Engineer: What makes this face of the target hard to bind?

Analyst: It asks for two opposite things. A greasy groove between helices wants nonpolar side chains packed into it, while its rim is crowded with arginines and lysines that want acids. One target acid sits among those bases, so negative charge can't go just anywhere.

Engineer: What are the two chains?

Analyst: The target is a bacterial Fic protein, "Filamentation induced by cAMP protein fic", from Bacillota. The binder is a 93-residue helical minibinder. All the structures here are models, and every statement about binding is a prediction drawn from them, not a measurement.

Target sequence: MSIKFATKLQIILKGIDDENARRYRKEKVVISGAEHIPPNPIKISEQMEELINWYYEAGQDLHSVERAAKLHTDLVKIHPFIDGNGRTARVLLNFELMKDDYPIVIIKNEDRVRYYEALDKAHITEDYNDFIKLIVEASNRSLDLYLDLI

Starting binder, the first working design: QEEEEAEEAMQMGLQLAILLKYLLEDADFDDDNDEEFKKIAIEASEAAKAFMNDPSPEGFKKILSVLKQGDSPEFELFYALFEDVLDEIIRSQ

Here is the predicted structure of the unmutated complex.
């Protein structure tokens, strides 16, 4: 499973450019309450390609949690889609964590302010520590959730 | 060995179903107004919950059929992984 799962994720990130590129926004956007301003639409394809290349290259040198956090956060930084950027990023975060056998992460509404503040800090300063701390804490809560469901 | 692979694939399927269920509960997190997404996500969450209560390849196929109705990056990502897990489950039986 792990080899096939990893290959499938890599194919999705690299080989679906045409399918996901058709969903790329064509308008400039701002993120409410954030200092970071996403790129002009004409640069989205280039920046998405750079993100995917990073994932297959330098990203593989990172610890799994760091790689997953950067994958999520840099996707949101580009903000490529009209809608669903945050949800797509959270899905990719979890698929990367699951690939390496980490618990899933569910970020709840009570963490919303902290989540957006950590993302904006990472987008502006490239300091992902606050976001990574949030991910680790949310992962611990997911373990408690599994225990309650049993 | 093939039984171990089937069990591992079913466990991966359960983890994906749990994640899918909670993704819907996050739908209002980003102030998202996409009603088509929410409609399909509700149906997908219900299918995932049913699968979690009674895991089976048929329940997994139901999840896939719902995900295929959506036209969004997250549904395509889920579909691709669920399909791969289903293929592994079937191959191992």
């Amino acid at each position: 499973m792990s080899i096939k799962f990893a290959t499938k994720l890599q194919i999705i990130l690299k080989g679906i450019d045409d399918e996901n590129a058709r969903r790329y926004r064509k308008e400039k956007v701002v993120i409410s309450g954030a200092e970071h301003i996403p790129p002009n639409p004409i640069k989205i394809s280039e920046q998405m390609e750079e993100l995917i290349n990073w994932y297959y290259e330098a990203g593989q040198d990172l610890h799994s949690v760091e790689r997953a956090a950067k994958l999520h956060t840099d996707l949101v930084k580009i903000h490529p889609f009209i809608d669903g950027n945050g949800r797509t990023a959270r899905v990719l975060l979890n698929f990367e964590l699951m690939k390496d056998d980490y618990p899933i992460v569910i970020i709840k509404n009570e963490d919303r302010v902290r989540y957006y503040e950590a993302l904006d800090k990472a987008h502006i300063t490239e300091d992902y520590n606050d976001f990574i701390k949030l991910i680790v804490e949310a992962s611990n809560r997911s373990l408690d959730l599994y225990l309650d469901l049993i | 060995q093939e039984e171990e692979e089937a069990e591992e694939a079913m466990q991966m399927g359960l983890q994906l179903a749990i994640l899918l269920k909670y993704l819907l509960e996050d739908a209002d997190f980003d102030d998202d107004n996409d009603e088509e997404f929410k409609k399909i996500a509700i149906e997908a969450s219900e299918a995932a919950k049913a699968f979690m209560n009674d895991p089976s390849p048929e329940g997994f196929k139901k999840i896939l059929s719902v995900l295929k109705q959506g036209d969004s990056p997250e549904f395509e990502l889920f579909y691709a992984l669920f399909e791969d897990v289903l293929d592994e489950i079937i191959r191992s039986q």

Engineer: Start with P73→I + D84→E, both on the binder's helix 4. Is this mutant expected to increase affinity for the target?

Analyst: Yes, an increase is predicted, and it becomes the working design. P73 packs on target R23 and F81; I73 keeps both and adds N20. D84 only grazes F5, whereas E84 reaches K4, an attractive pairing of charges. A larger nonpolar surface and a longer acid could both help, but this mutant can't divide the credit.

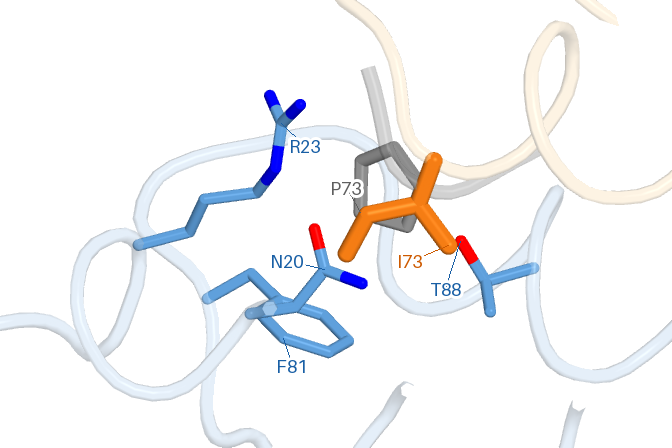
P73→I in close-up, with the old side chain gray, the new one orange and target residues N20, R23, F81 and T88 blue. The close-ups each come from a single predicted structure, whose polar contacts are dashed; a bond that most other predictions lack is treated as absent in the text.

Engineer: Next, A27→Q + A80→F, on helices 1 and 4. Would the complex be more or less stable?

Analyst: About equally stable, by prediction, so the working design stays as it was. Q27 sits at the edge of target R87, just as A27 does. F80 packs on I12, which A80 already touches. The added bulk finds no new partner, and the backbone hydrogen bond from binder D71 to R23 disappears. That may be why size brings no gain here.

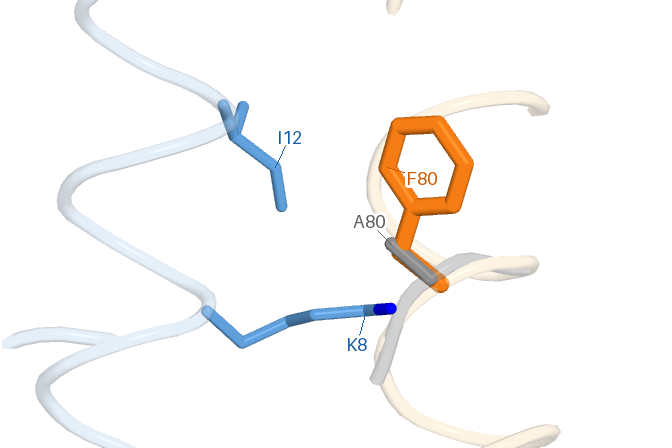
A80→F in close-up, with target residues K8 and I12.

Engineer: A colleague thinks the E74→D mutant, changed near the start of helix 4, binds more poorly than the working design. True?

Analyst: Your colleague is right, according to the prediction, and E74 stays. The puzzle is that D74 still packs on target R87 and keeps its salt bridge. The differences lie nearby: binder D71 loses its salt bridge with R22, and L77 trades V91 for T88. Perhaps the shorter acid holds R87 only at its neighbors' expense.

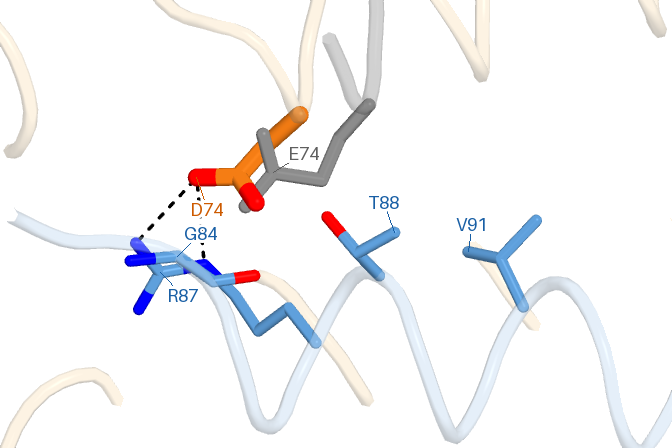
E74→D in close-up, with target residues G84, R87, T88 and V91.

Engineer: Is L19→V + E76→L, on helices 1 and 4, a weaker or stronger partner for the target?

Analyst: Weaker, it appears from the models, so neither mutation is kept. E76 forms salt bridges with target R22 and R23; L76 merely brushes N20 and R23. L19 packs on N94 and F95, while the smaller V19 keeps N94 but swaps F95 for I104. Losing an acid that faces two arginines is a plausible cost, though the pair leaves each share open.

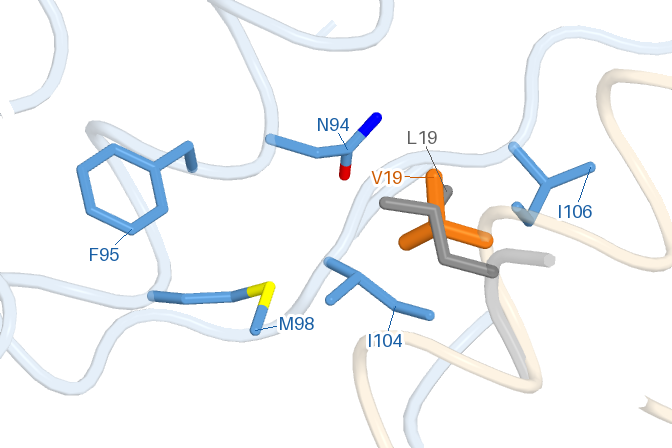
L19→V in close-up, with target residues N94, F95, M98, I104 and I106.

Engineer: What's F29→L, toward the end of helix 1, likely to do to binding?

Analyst: Likely nothing, as predicted, and F29 remains. F29 packs across target R90, I107, K108, N109, R112, Y115 and Y116, and its backbone hydrogen-bonds to R112 and Y116. L29 keeps only R90, I107 and R112 from that packing, but both backbone bonds survive. A nonpolar side chain with those bonds intact may be enough.

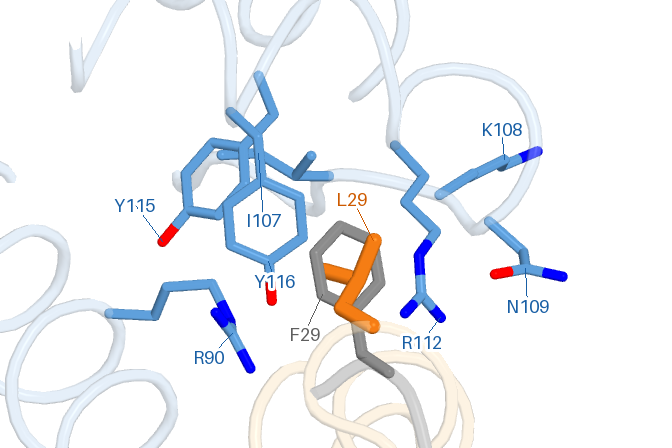
F29→L in close-up, with target residues R90, I107, K108, N109, R112, Y115 and Y116.

Engineer: And M12→R, nearer the start of helix 1? Is it expected to increase affinity?

Analyst: Yes, an increase is predicted, and R12 joins the working design. The contacts don't fully explain it. M12 packs on target M1, F5 and M98; R12 holds F5, picks up S2 and gives up the two methionines. Binder Q15 now covers M98, which may offset part of that loss.

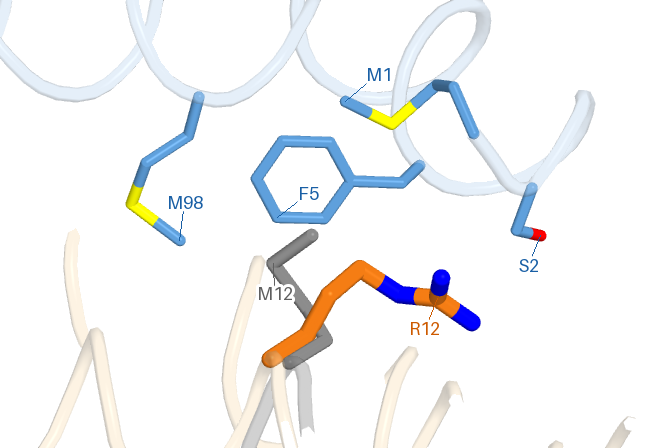
M12→R in close-up, with target residues M1, S2, F5 and M98.

Engineer: If E76→Q went into helix 4, would the complex be more or less stable?

Analyst: Less stable, the models suggest, so E76 stays. In the current working design E76 makes a salt bridge with target R23. Q76 is nearly the same size but uncharged, and it only skims I12 and R23. With no second mutation to cloud the picture, the missing charge is the likely reason.

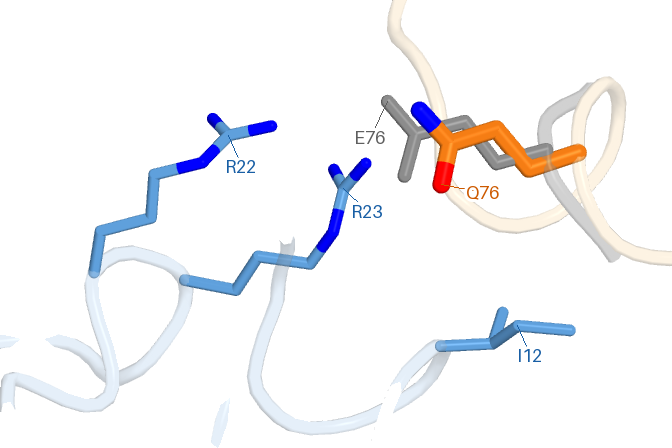
E76→Q in close-up, with target residues I12, R22 and R23.

Engineer: My colleague also expects F29→E + D32→V, at the end of helix 1 and in the loop after it, to bind more poorly. Is that so?

Analyst: Yes, poorer binding is predicted, and the working design is unchanged. E29 has no steady target contact, so the whole F29 patch is lost. V32 still packs on target D83 and gains a backbone hydrogen bond to it, but gives up D32's salt bridge with R87. Nearby, binder D30 loses both R90 and Y116, despite new bonds from A27, D28 and D31. Putting a charged side chain where a nonpolar one packs probably hurts, but the mutations aren't separated.

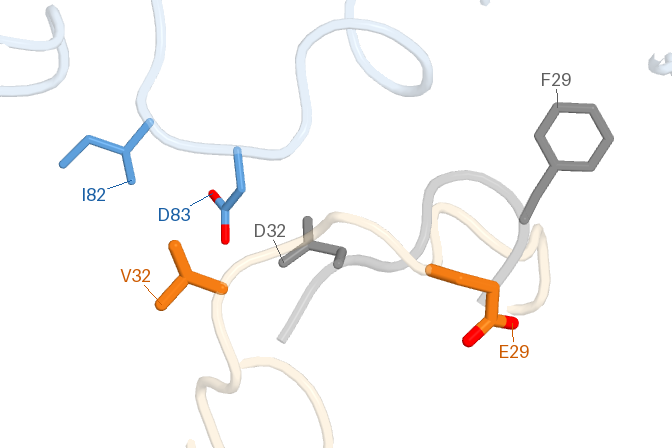
F29→E + D32→V, with the old binder laid onto the new pose and target residues I82 and D83 drawn.

Engineer: Is D30→F + F78→L, on helices 1 and 4, a weaker or stronger partner?

Analyst: Weaker, it appears from the prediction; both original residues stay. D30 has a salt bridge with target R90 and a hydrogen bond to Y116, and F30 replaces them with no steady contact. L78 keeps V91 but loses F95, which binder L16 and L19 also release. Swapping an acid for a nonpolar ring beside an arginine is a likely cost, with the smaller L78 a possible second one.

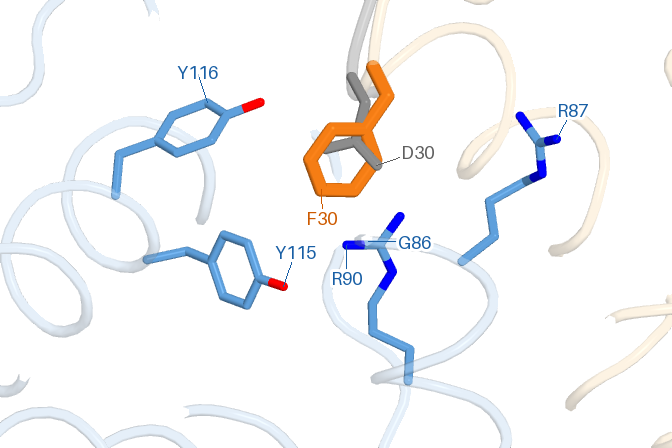
D30→F in close-up, with target residues G86, R87, R90, Y115 and Y116.

Engineer: What's I18→V + K39→R likely to do? One is on helix 1, the other on helix 2.

Analyst: Likely diminish binding, by prediction, so neither is adopted. I18 packs on target I104, Y146 and L149; V18 holds only I104. Residue 39 has no steady target contact as lysine or arginine. The smaller side chain at 18 is therefore the likelier culprit, though it isn't tested alone.

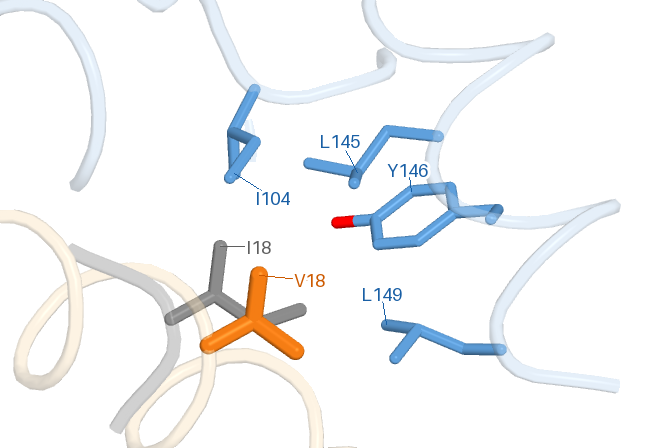
I18→V in close-up, with target residues I104, L145, Y146 and L149.

Engineer: Is D71→N, in the loop before helix 4, expected to increase affinity?

Analyst: No; a decrease is predicted, and D71 stays. D71 forms salt bridges with target R22 and R23. N71 is similar in size but neutral, and what remains is a backbone hydrogen bond to R23. That bond probably doesn't make up for losing the charge.

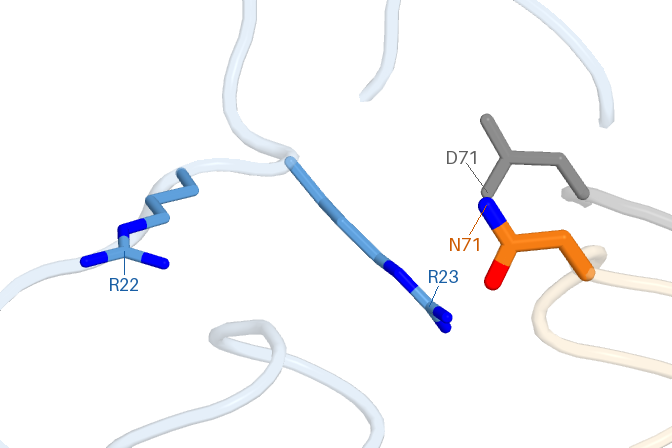
D71→N in close-up, with target residues R22 and R23.

Engineer: Would Q15→I + D32→V, in helix 1 and the following loop, make the complex more or less stable?

Analyst: Less stable, as modeled, so the working design stands. I15 looks good in isolation: it keeps target M98 and adds I104 and Y146. But binder I18 lets go of Y146, so part of the gain is only an exchange. V32 loses the salt bridge with R87 and barely touches it. That lost charge pairing may outweigh the added packing, though the pair can't prove it.

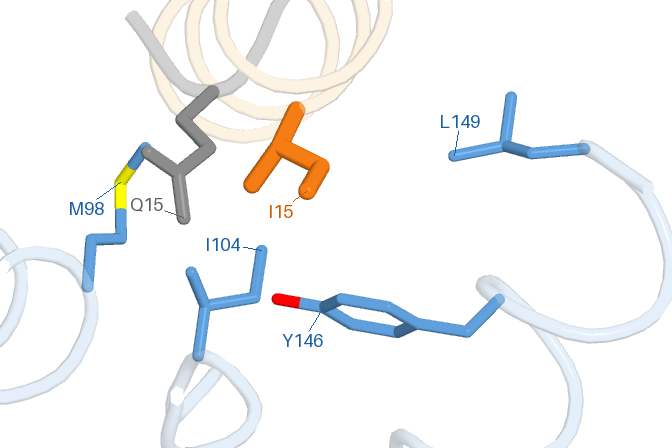
Q15→I in close-up, with target residues M98, I104, Y146 and L149.

Engineer: My colleague thinks F29→M + F78→H, on helices 1 and 4, binds more poorly than the working design. Do you agree?

Analyst: Yes, weaker binding is predicted, and both phenylalanines stay. M29 keeps most of the packing, missing only target K108 and Y116, and retains both backbone bonds. H78 still packs on V91 and F95. Histidine is more polar than phenylalanine, which may suit that greasy spot poorly, but the contacts don't settle which mutation is to blame.

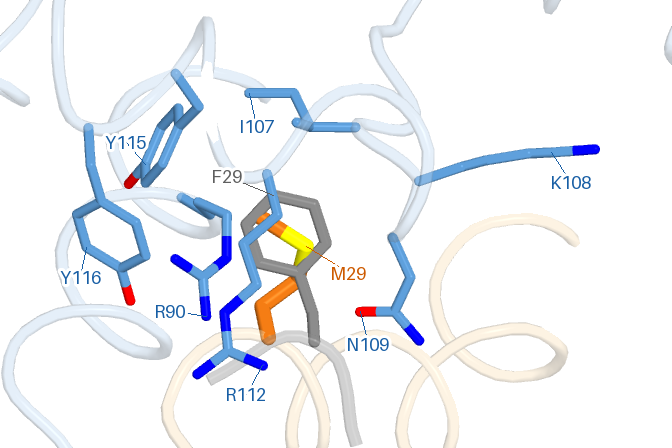
F29→M in close-up, with target residues R90, I107, K108, N109, R112, Y115 and Y116.

Engineer: Is F29→Y a weaker or stronger partner? It only adds a hydroxyl.

Analyst: Much weaker, it appears from the models, and F29 is retained. Y29 packs only on target R112 and Y116, and the backbone bonds to those residues vanish. Binder D31 also loses its salt bridge with R112. The extra polar group seems poorly accommodated, whereas the nonpolar L29 kept the backbone bonds.

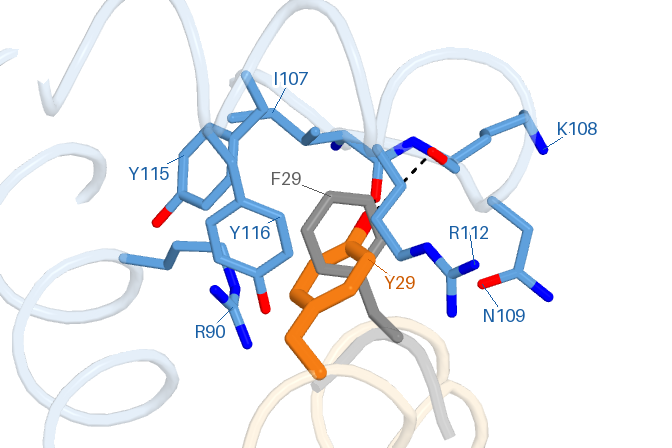
F29→Y in close-up, with target residues R90, I107, K108, N109, R112, Y115 and Y116.

Engineer: What's I73→P, which restores the starting residue on helix 4, likely to do?

Analyst: Likely diminish binding by a large margin, so I73 stays. In the working design I73 packs on target I16, N20, F81 and T88; P73 covers just R23 and F81. Binder L16, L19 and F78 also lose F95. The smaller nonpolar contact is a likely reason, and this single change supports isoleucine's value at 73.

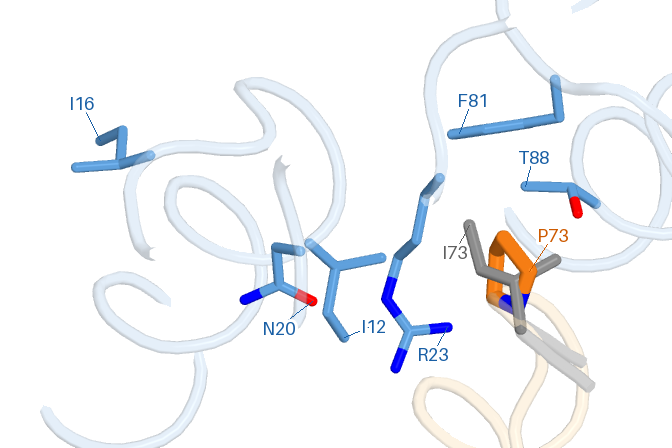
I73→P in close-up, with target residues I12, I16, N20, R23, F81 and T88.

Engineer: So which design is the overall best?

Analyst: The one carrying P73→I, D84→E and M12→R, predicted to bind far better than the starting binder.

Final sequence: QEEEEAEEAMQRGLQLAILLKYLLEDADFDDDNDEEFKKIAIEASEAAKAFMNDPSPEGFKKILSVLKQGDSIEFELFYALFEEVLDEIIRSQ

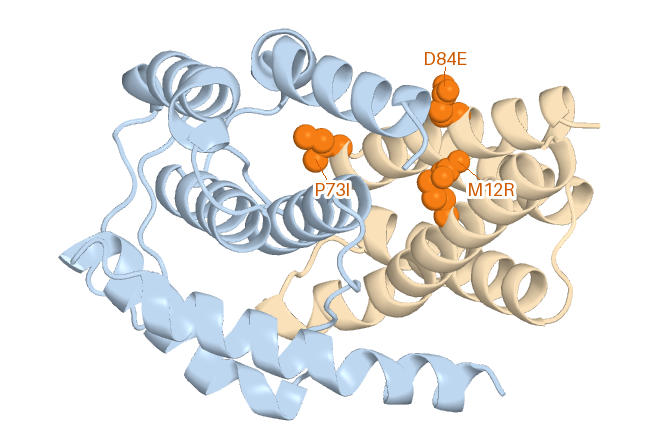
The whole final complex, with the target pale blue, the binder pale orange and the side chains that differ from the start shown as orange spheres.

Engineer: What does this target want from a binder?

Analyst: The predictions favor a nonpolar core ringed by well-placed acids. In the core, I18, L19, L77, F78 and L81 cover target residues such as F95, V91 and I104. Isoleucine at 73 is clearly favored over proline. Trimming 18, 19 or 78 appears only in losing pairs, so caution there is sensible rather than proven.

At 29, keep a nonpolar side chain: phenylalanine and leucine come out about equal, tyrosine far worse. Glutamate and methionine lose only alongside other mutations.

On the rim, keep the acids at 71 and 76, which face R22 and R23. Neutral look-alikes lose at both. Keep glutamate at 74, since even aspartate is predicted to be worse. D30 and D32 also pair with arginines, but their replacements are tested only in pairs, and D32 sits close to the target's own acid, D83.

Arginine at 12 is favored for reasons the contacts leave unclear, and E84's separate contribution is unknown. Avoid neutralizing acids that face arginines, and don't count on extra bulk or extra contacts alone to improve binding.